# Fitting an antibody to the helices of SmbP

How does an antibody grip a surface where acidic side chains and histidines crowd around a few small residues? This site on the metal-binding protein SmbP, from Gammaproteobacteria, spans helices and a short loop. It offers little hydrophobic area, and any polar group that gives up water needs a new partner.

Target sequence: MKKIAFIGCALLLVSSLGFAKDDHHECESALDKLKAAGEQDFVSTGHHEHQQAKEAHASGDYKKCADQASKALDHLKQG

Starting antibody Fv: VH: EVTLKESGPALVKPTQTLTLTCTFSGFSFEENGTILGWIRQPPGKALEWLANIDDHDFKLYNPSLKNRLTISKDTSKNQVVLTMTNMDPVDTATYYCARLNKRYFAVWGQGTMVTVSS VL: DIQMTQSPSSLSASVGDRVTITCLASEDIDDSLAWYQQKPGKAPKLLIYATDTLESGVPSRFSGSGSGTDYTLTISSLQPEDFATYYCQQYDDIPPTFGGGTKVEIK

The predicted pose of the binder on its target:
Amino acid sequence: MKKIAFIGCALLLVSSLGFAKDDHHECESALDKLKAAGEQDFVSTGHHEHQQAKEAHASGDYKKCADQASKALDHLKQG
Amino acid sequence: EVTLKESGPALVKPTQTLTLTCTFSGFSFEENGTILGWIRQPPGKALEWLANIDDHDFKLYNPSLKNRLTISKDTSKNQVVLTMTNMDPVDTATYYCARLNKRYFAVWGQGTMVTVSS
Amino acid sequence: DIQMTQSPSSLSASVGDRVTITCLASEDIDDSLAWYQQKPGKAPKLLIYATDTLESGVPSRFSGSGSGTDYTLTISSLQPEDFATYYCQQYDDIPPTFGGGTKVEIK
């Protein structure tokens, strides 16, 4: 907390933010939603993002995992 | 106490496939966030990361060696297995198994020396 | 791949000396840096992660600092058990890569 040099106007402190920040949980939740998805279930870069999320999980980079899995979810076909 | 121990052949001939086993204790692969990896060190040279496998059976390989490596696990035996194809004398190294804490290697096995020679 | 360059490659020091080892990354690694100690015939042992956080059980004479591409391991008062080879490792990008090592020898 003190290690983060957060210098700037925090007037944008939205009161409802600041609860969950467990990247590992967020990563696994998003990957669970993608569990049955194959390459043909995605548009755009979605399949690549899904693979990147899995590789990030295996590297222990749970922030990257969550970010990539979220992008993959945004690229699922409506169906 | 977390421990890891590598096992496999001490000598392999060029072109053969190397199979290494990491046997671990003091934790379960079913524990959330468990990741095990393999690292090698040629004599007198720098360490080189090879591959990881995690509790979800996701795998990550060093891109320079991806076509030669396969990593798998047997949770019932507390084992992780690394297979490396088409061995060459430049692959002579000590091979280590390690447990990650997120992205760095927190606990290491003692290593096993593998010599690749005719 | 992110290249890690350590310097010096070796140094001689006496018990009680202050030792400084540097590690340069080929690009910004965002403080994602670990330091390992390796004694002859033994596996590496984690000393420091996240640039400056000591692993449990590591003596307080070890410290890390740096940011961006420039990182430093310092041993404030060298002890007999500290004669070893030290490696840095980045974990900002895949593949994780290691420095070439710095051998600390008795003078």

The structures here are modelled, and every effect on binding comes from a computed assessment of the interface, not an experiment. Antibody residues carry H: (heavy) or L: (light) and are numbered sequentially along each chain; residues without a prefix belong to the target. Each step is compared with the parent sequence, the best design up to that point.

## H:D54S/H:K59N

What happens when two charged residues become neutral? The result is a predicted loss, so the parent sequence stays. In CDR-H2, H:D54 lies against H57 and A58, hydrogen bonding to the histidine and the alanine's backbone, while H:K59 only grazes E55 and A58. Serine may be too short to keep those bonds, though the variant cannot be placed reliably.

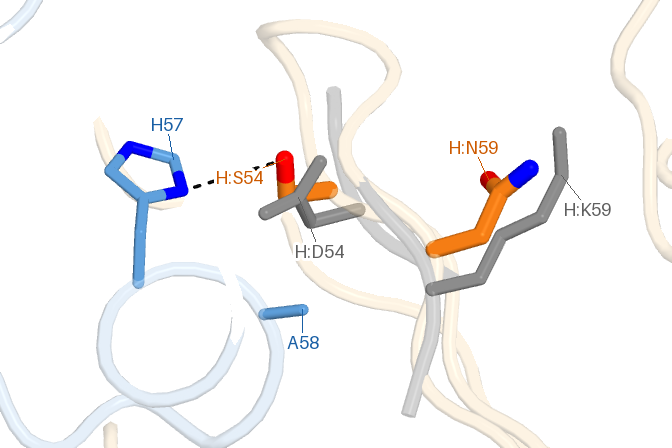
H:D54S/H:K59N beside H57 and A58, with old side chains gray, new ones orange and target residues blue. Each close-up shows one of several predicted models, with close polar atoms joined by dashes; the discussion ignores those that don't recur across predictions.

## H:I35V/H:K59F

How does a smaller aliphatic residue fare alongside a new aromatic one? The pair scores far below the parent sequence and is dropped. H:I35 in CDR-H1 rests on A58, a small side chain that valine might struggle to reach. With no dependable model of the complex, the phenylalanine could also be responsible.

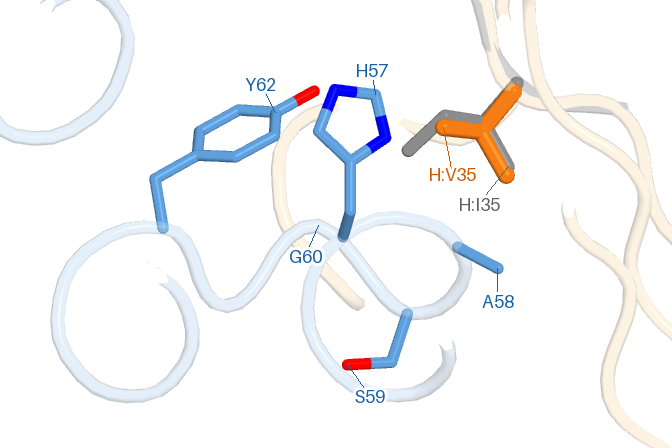
H:I35V overlaid near target H57, A58 and S59.

## H:N32H/H:D54H

What if histidine enters both CDR-H1 and CDR-H2? This is expected to reduce affinity sharply, and neither swap is kept. H:N32 only brushes H24 and E28, whereas H:D54 bonds to H57 and A58. The new geometry is uncertain, but a bulkier, mostly neutral ring probably cannot stand in for the carboxylate.

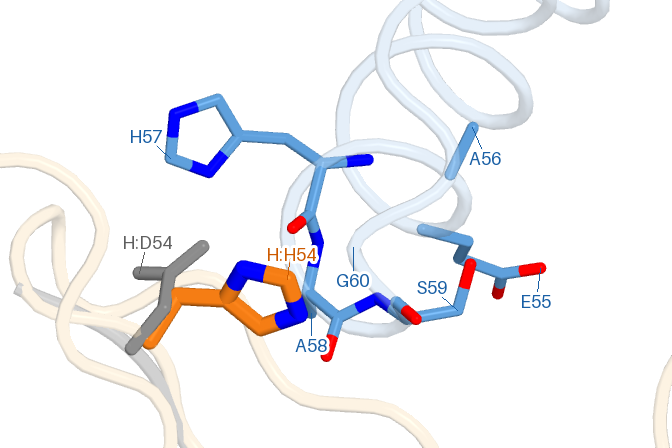
H:D54H overlaid beside target H57 and A58.

## H:H56S/H:R103L

Where do serine and leucine leave the design? They bring a large predicted loss and are set aside. H:H56 in CDR-H2 leans on H57, and H:R103 in CDR-H3 lies along G60 and D61, forming a salt bridge with the latter. No clear pose emerges, but leucine cannot pair with an acid, and serine offers less surface than histidine.

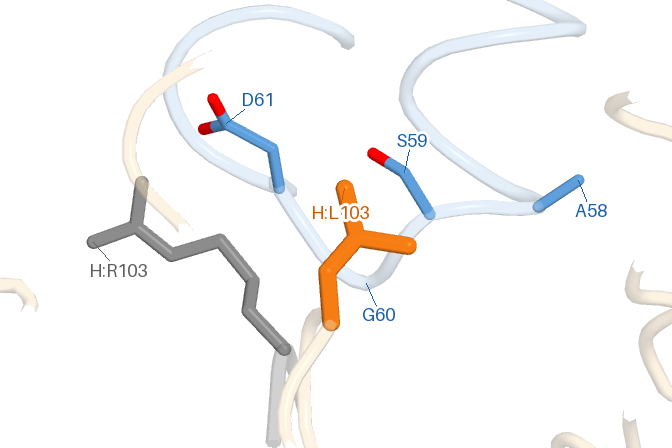
H:R103L overlaid at target G60 and D61.

## H:I35R/H:R103Y

Suppose arginine appears in CDR-H1 and leaves CDR-H3? That is predicted to be severely damaging, so the parent sequence stands. A long charged chain replaces the nonpolar contact with A58, and tyrosine lacks the charge that paired with D61. Either could explain why the model finds no convincing arrangement.

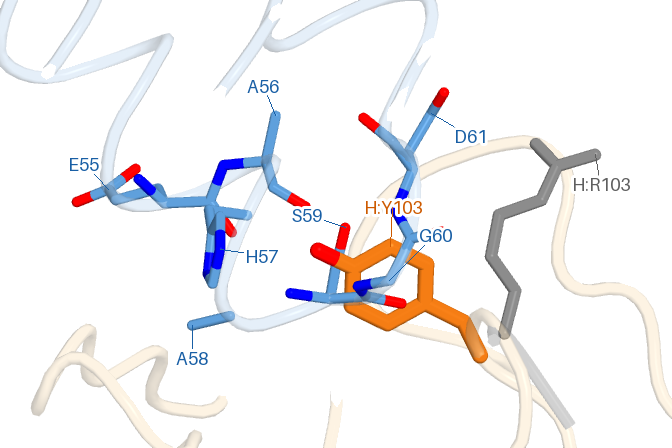
H:R103Y overlaid along target E55 through D61.

## H:I35L/H:L100F

What comes of exchanging hydrophobic residues for other hydrophobic residues? The variant scores far below the parent sequence and is discarded. H:I35 sits on A58, and H:L100 in CDR-H3 skims S59. Different branching or a larger ring may disturb the fit over these small residues, although the variant's placement is unresolved.

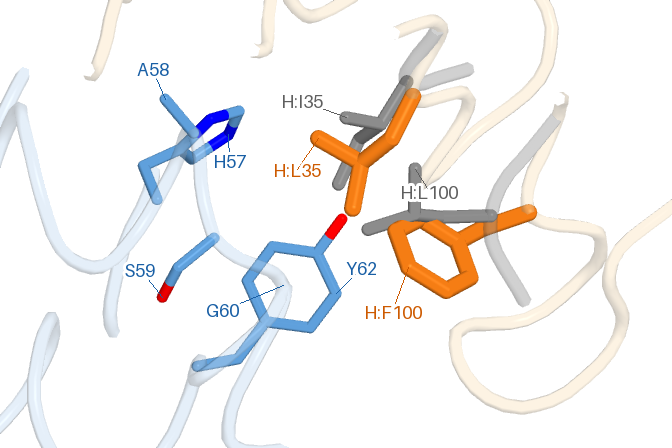
H:I35L/H:L100F overlaid around target A58, S59 and G60.

## H:N32P/L:I94T

How do proline in CDR-H1 and threonine in CDR-L3 perform? They give a predicted gain and enter the parent sequence. H:P32 keeps the asparagine's faint contact with H24 but not with E28, and L:T94 merely grazes S59, where isoleucine was packed. These contacts do not explain the gain. Proline may steady its loop, or threonine may better suit a polar edge.

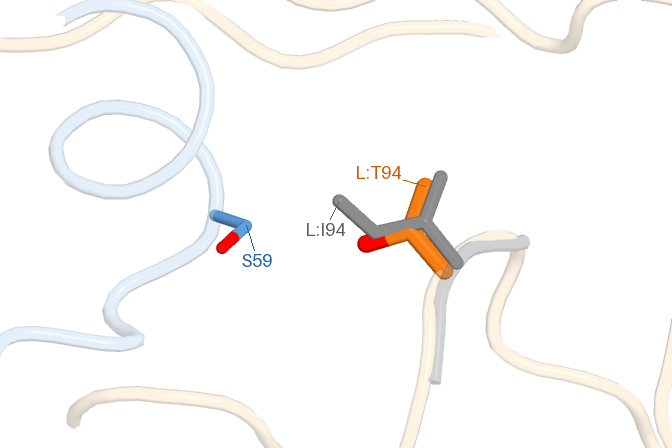
L:I94T overlaid next to target S59.

## H:D54L/L:S32Y

What follows from leucine in CDR-H2 and tyrosine in CDR-L1? Affinity is expected to fall steeply, and both swaps are dropped. Leucine's side chain cannot make the hydrogen bonds that H:D54 offers H57 and A58, while L:S32 has no consistent target contact. That makes leucine the likelier cause, but there is no trustworthy pose to check.

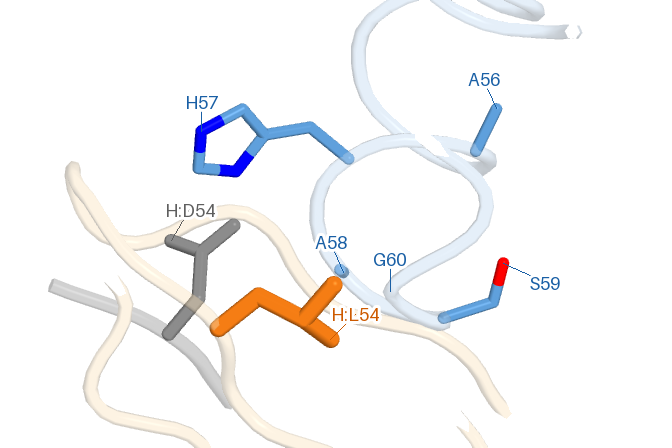
H:D54L overlaid against target H57, A58 and S59.

## H:E30S/H:H56Y

What if a glutamate becomes serine and a histidine becomes tyrosine? The pair scores above the parent sequence and is carried forward. By this stage, H:H56 contacts E28 and H57 and hydrogen bonds to E28. Tyrosine keeps that packing and extends to D32, which becomes its hydrogen-bond partner, so its longer reach plausibly helps. Neither residue at H:30 in CDR-H1 makes a lasting contact, though shedding negative charge could suit an acidic site.

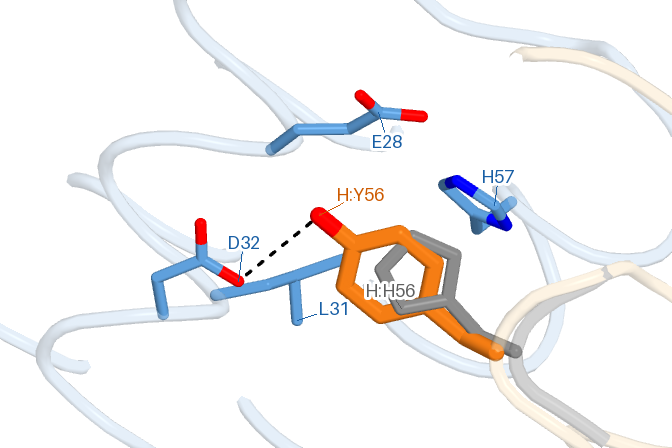
H:H56Y among target E28, L31, D32 and H57.

## H:P32N/H:K102Y

How does restoring asparagine combine with tyrosine in CDR-H3? The predicted loss is large, leaving the parent sequence unchanged. H:N32 brushes E28 where proline brushed H24. H:Y102 keeps the lysine's light contact with S59 and G60 but loses Y62. Such small shifts hardly account for the result; lost loop rigidity or positive charge might.

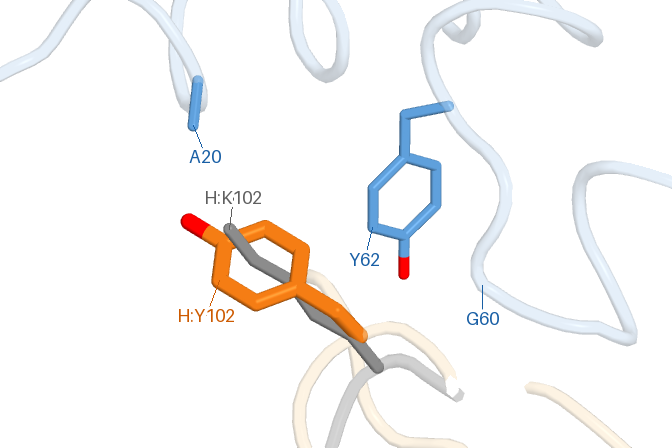
H:K102Y with target A20, G60 and Y62.

## H:G33Y/H:Y56D

What about adding a tyrosine to CDR-H1 while replacing another with aspartate? This scores far below the parent sequence and is not retained. The antibody adopts a different pose. Where glycine skimmed H24 and Y62, H:Y33 lies against H25, E26 and S29 and hydrogen bonds to E26. H:D56 forms a salt bridge with K33 in place of the tyrosine's contacts with E28, D32 and H57. The new interactions apparently do not repay the loss of the old arrangement.

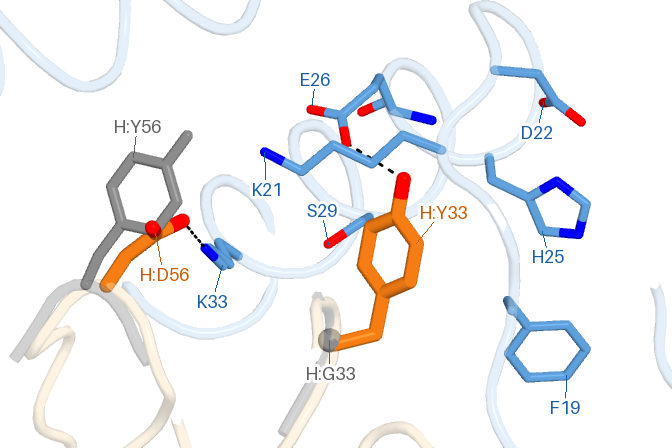
H:G33Y/H:Y56D overlaid near target H25, E26, S29 and K33.

## H:Y56H/H:K59F

What happens when histidine returns with phenylalanine nearby? The pair is expected to reduce affinity and is left behind. H:H56 bonds to E28 again and gives up D32. H:F59 grazes E55 and A58 as lysine did, but neighboring H:L60 loses its packing against S59. Either lost contact could matter.

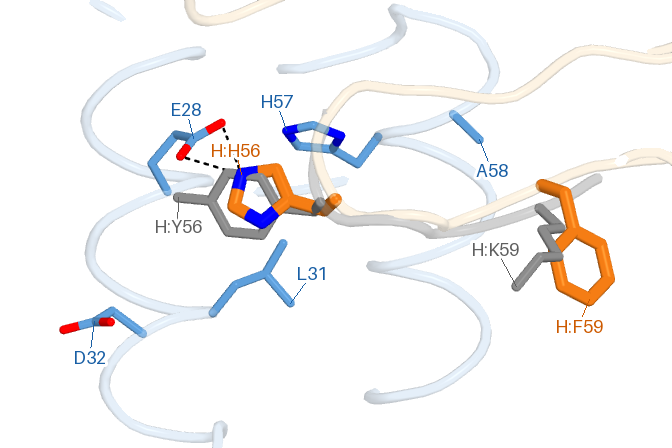
H:Y56H/H:K59F with target E28, D32, H57 and A58.

## H:N52V/H:Y56R

How does CDR-H2 respond to valine and arginine? A large predicted loss follows, and the parent sequence remains. Valine's side chain cannot replace the hydrogen bond from H:N52 to the A58 backbone. Arginine might complement E28 and D32 in charge yet pack less well than tyrosine. The bound structure is too uncertain to tell.

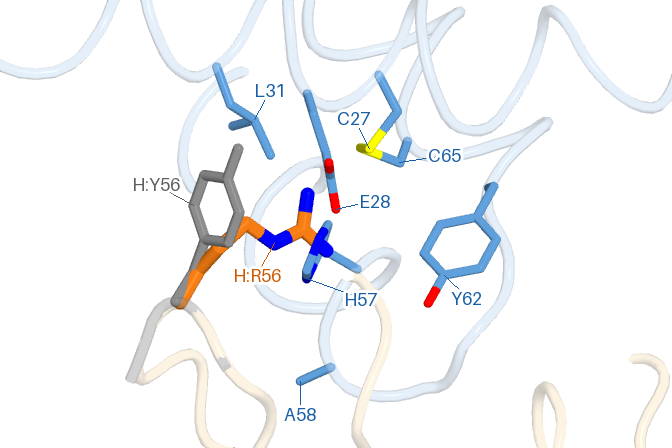
H:Y56R overlaid near target E28, L31 and H57.

## H:F58R/H:R103Q

What if CDR-H2 gains a positive charge as CDR-H3 gives one up? The combination is predicted to be highly damaging and is rejected. H:F58 covers L31, K54 and H57, a patch that probably prefers a nonpolar ring, and glutamine cannot preserve the salt bridge to D61. No reliable model shows where the new side chains go.

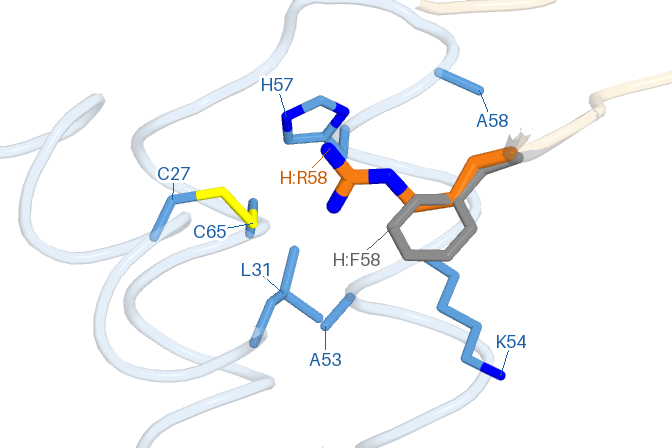
H:F58R overlaid at target L31, K54 and H57.

## H:K102L/H:R103Y

What does neutralizing two adjacent CDR-H3 residues do? It is expected to reduce affinity greatly, so neither swap stays. H:K102 lightly touches S59, G60 and Y62, while H:R103 pairs with D61. The variant has no settled pose, perhaps because this loop needs positive charge to engage the target.

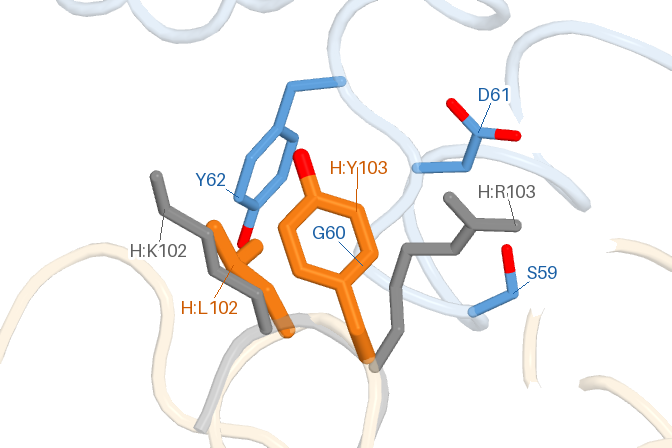
H:K102L/H:R103Y overlaid along target S59 through Y62.

## H:L100S/H:K102G

How do smaller residues fare in CDR-H3? They score far below the parent sequence, which is kept. H:L100 only skims S59, and H:K102 is similarly peripheral, so direct contacts explain little. The variant cannot be positioned with confidence; serine and glycine may loosen the loop that presents H:R103.

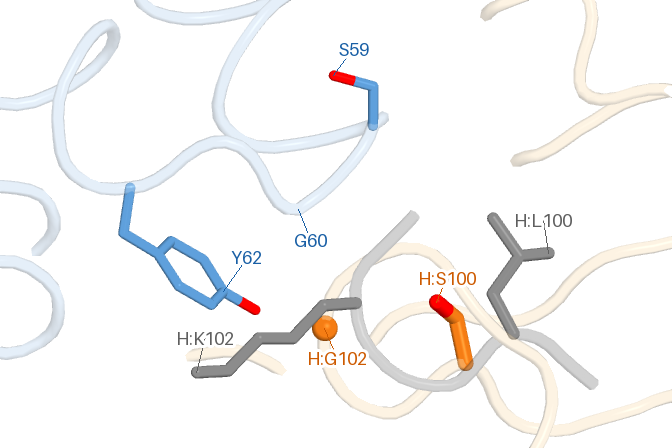
H:L100S/H:K102G beside target S59, G60 and Y62.

## H:G33N/H:Y56H

What results when glycine becomes asparagine and tyrosine becomes histidine? The predicted loss is large, and the pair is not adopted. H:G33 lies at the fringe of H24 and Y62, and H:Y56 reaches D32. Although the new pose is unclear, histidine probably forfeits that reach, and a side chain at H:33 may distort CDR-H1.

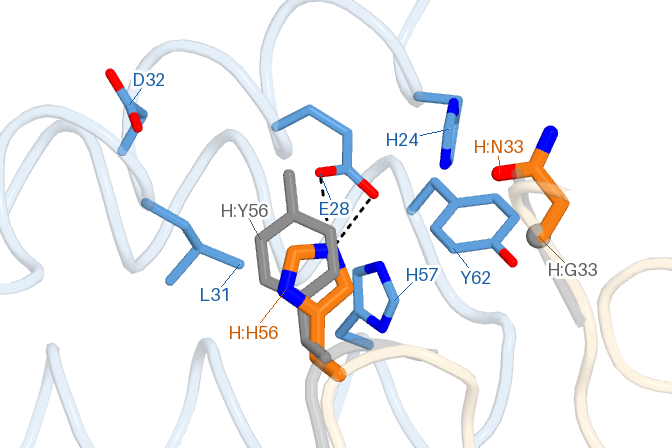
H:G33N/H:Y56H with target H24, E28, D32, H57 and Y62.

## H:E30S/H:N32P/H:H56Y/L:I94T

Which design ranks highest overall? The one carrying these swaps scores far above the start, with moderate confidence in its predicted interface.

Final sequence: VH: EVTLKESGPALVKPTQTLTLTCTFSGFSFSEPGTILGWIRQPPGKALEWLANIDDYDFKLYNPSLKNRLTISKDTSKNQVVLTMTNMDPVDTATYYCARLNKRYFAVWGQGTMVTVSS VL: DIQMTQSPSSLSASVGDRVTITCLASEDIDDSLAWYQQKPGKAPKLLIYATDTLESGVPSRFSGSGSGTDYTLTISSLQPEDFATYYCQQYDDTPPTFGGGTKVEIK

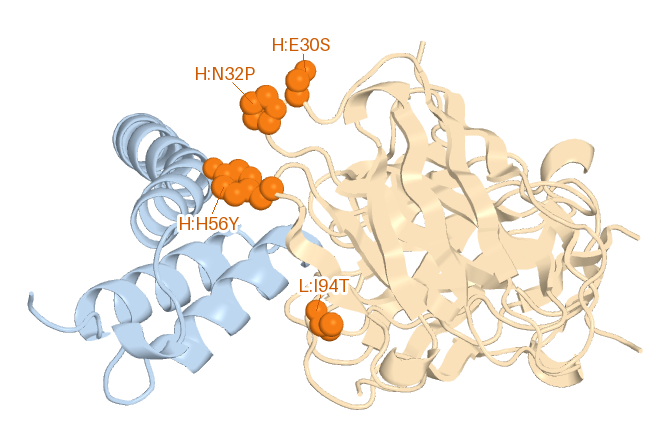
The whole final complex, with the target pale blue, the antibody pale orange and side chains that differ from the start as orange spheres.

What does this target want from a binder? The predictions favor an interface carried mainly by CDR-H2. Short polar side chains supply hydrogen bonds: H:N52 and H:D54 to the A58 backbone, and H:D54 also to H57. Aromatic rings cover the helical surface, with H:F58 over L31, K54 and H57, and H:Y56 spanning E28 and H57 while bonding to D32. Aliphatic H:I35 fits against A58, H:L60 lies over E55 and S59, and positively charged H:R103 meets D61.

At the margins, the predictions favor H:P32 together with L:T94, and H:S30 as the companion to H:Y56. H:D55 remains near the like-charged E28, a possible repulsion that no step tests.

Because the swaps come in pairs, each single-position preference is an inference. With that limit, the predictions argue against replacing H:D54, reshaping H:I35, adding a side chain at H:G33, putting charges in place of the aromatic rings, or stripping positive charge from CDR-H3.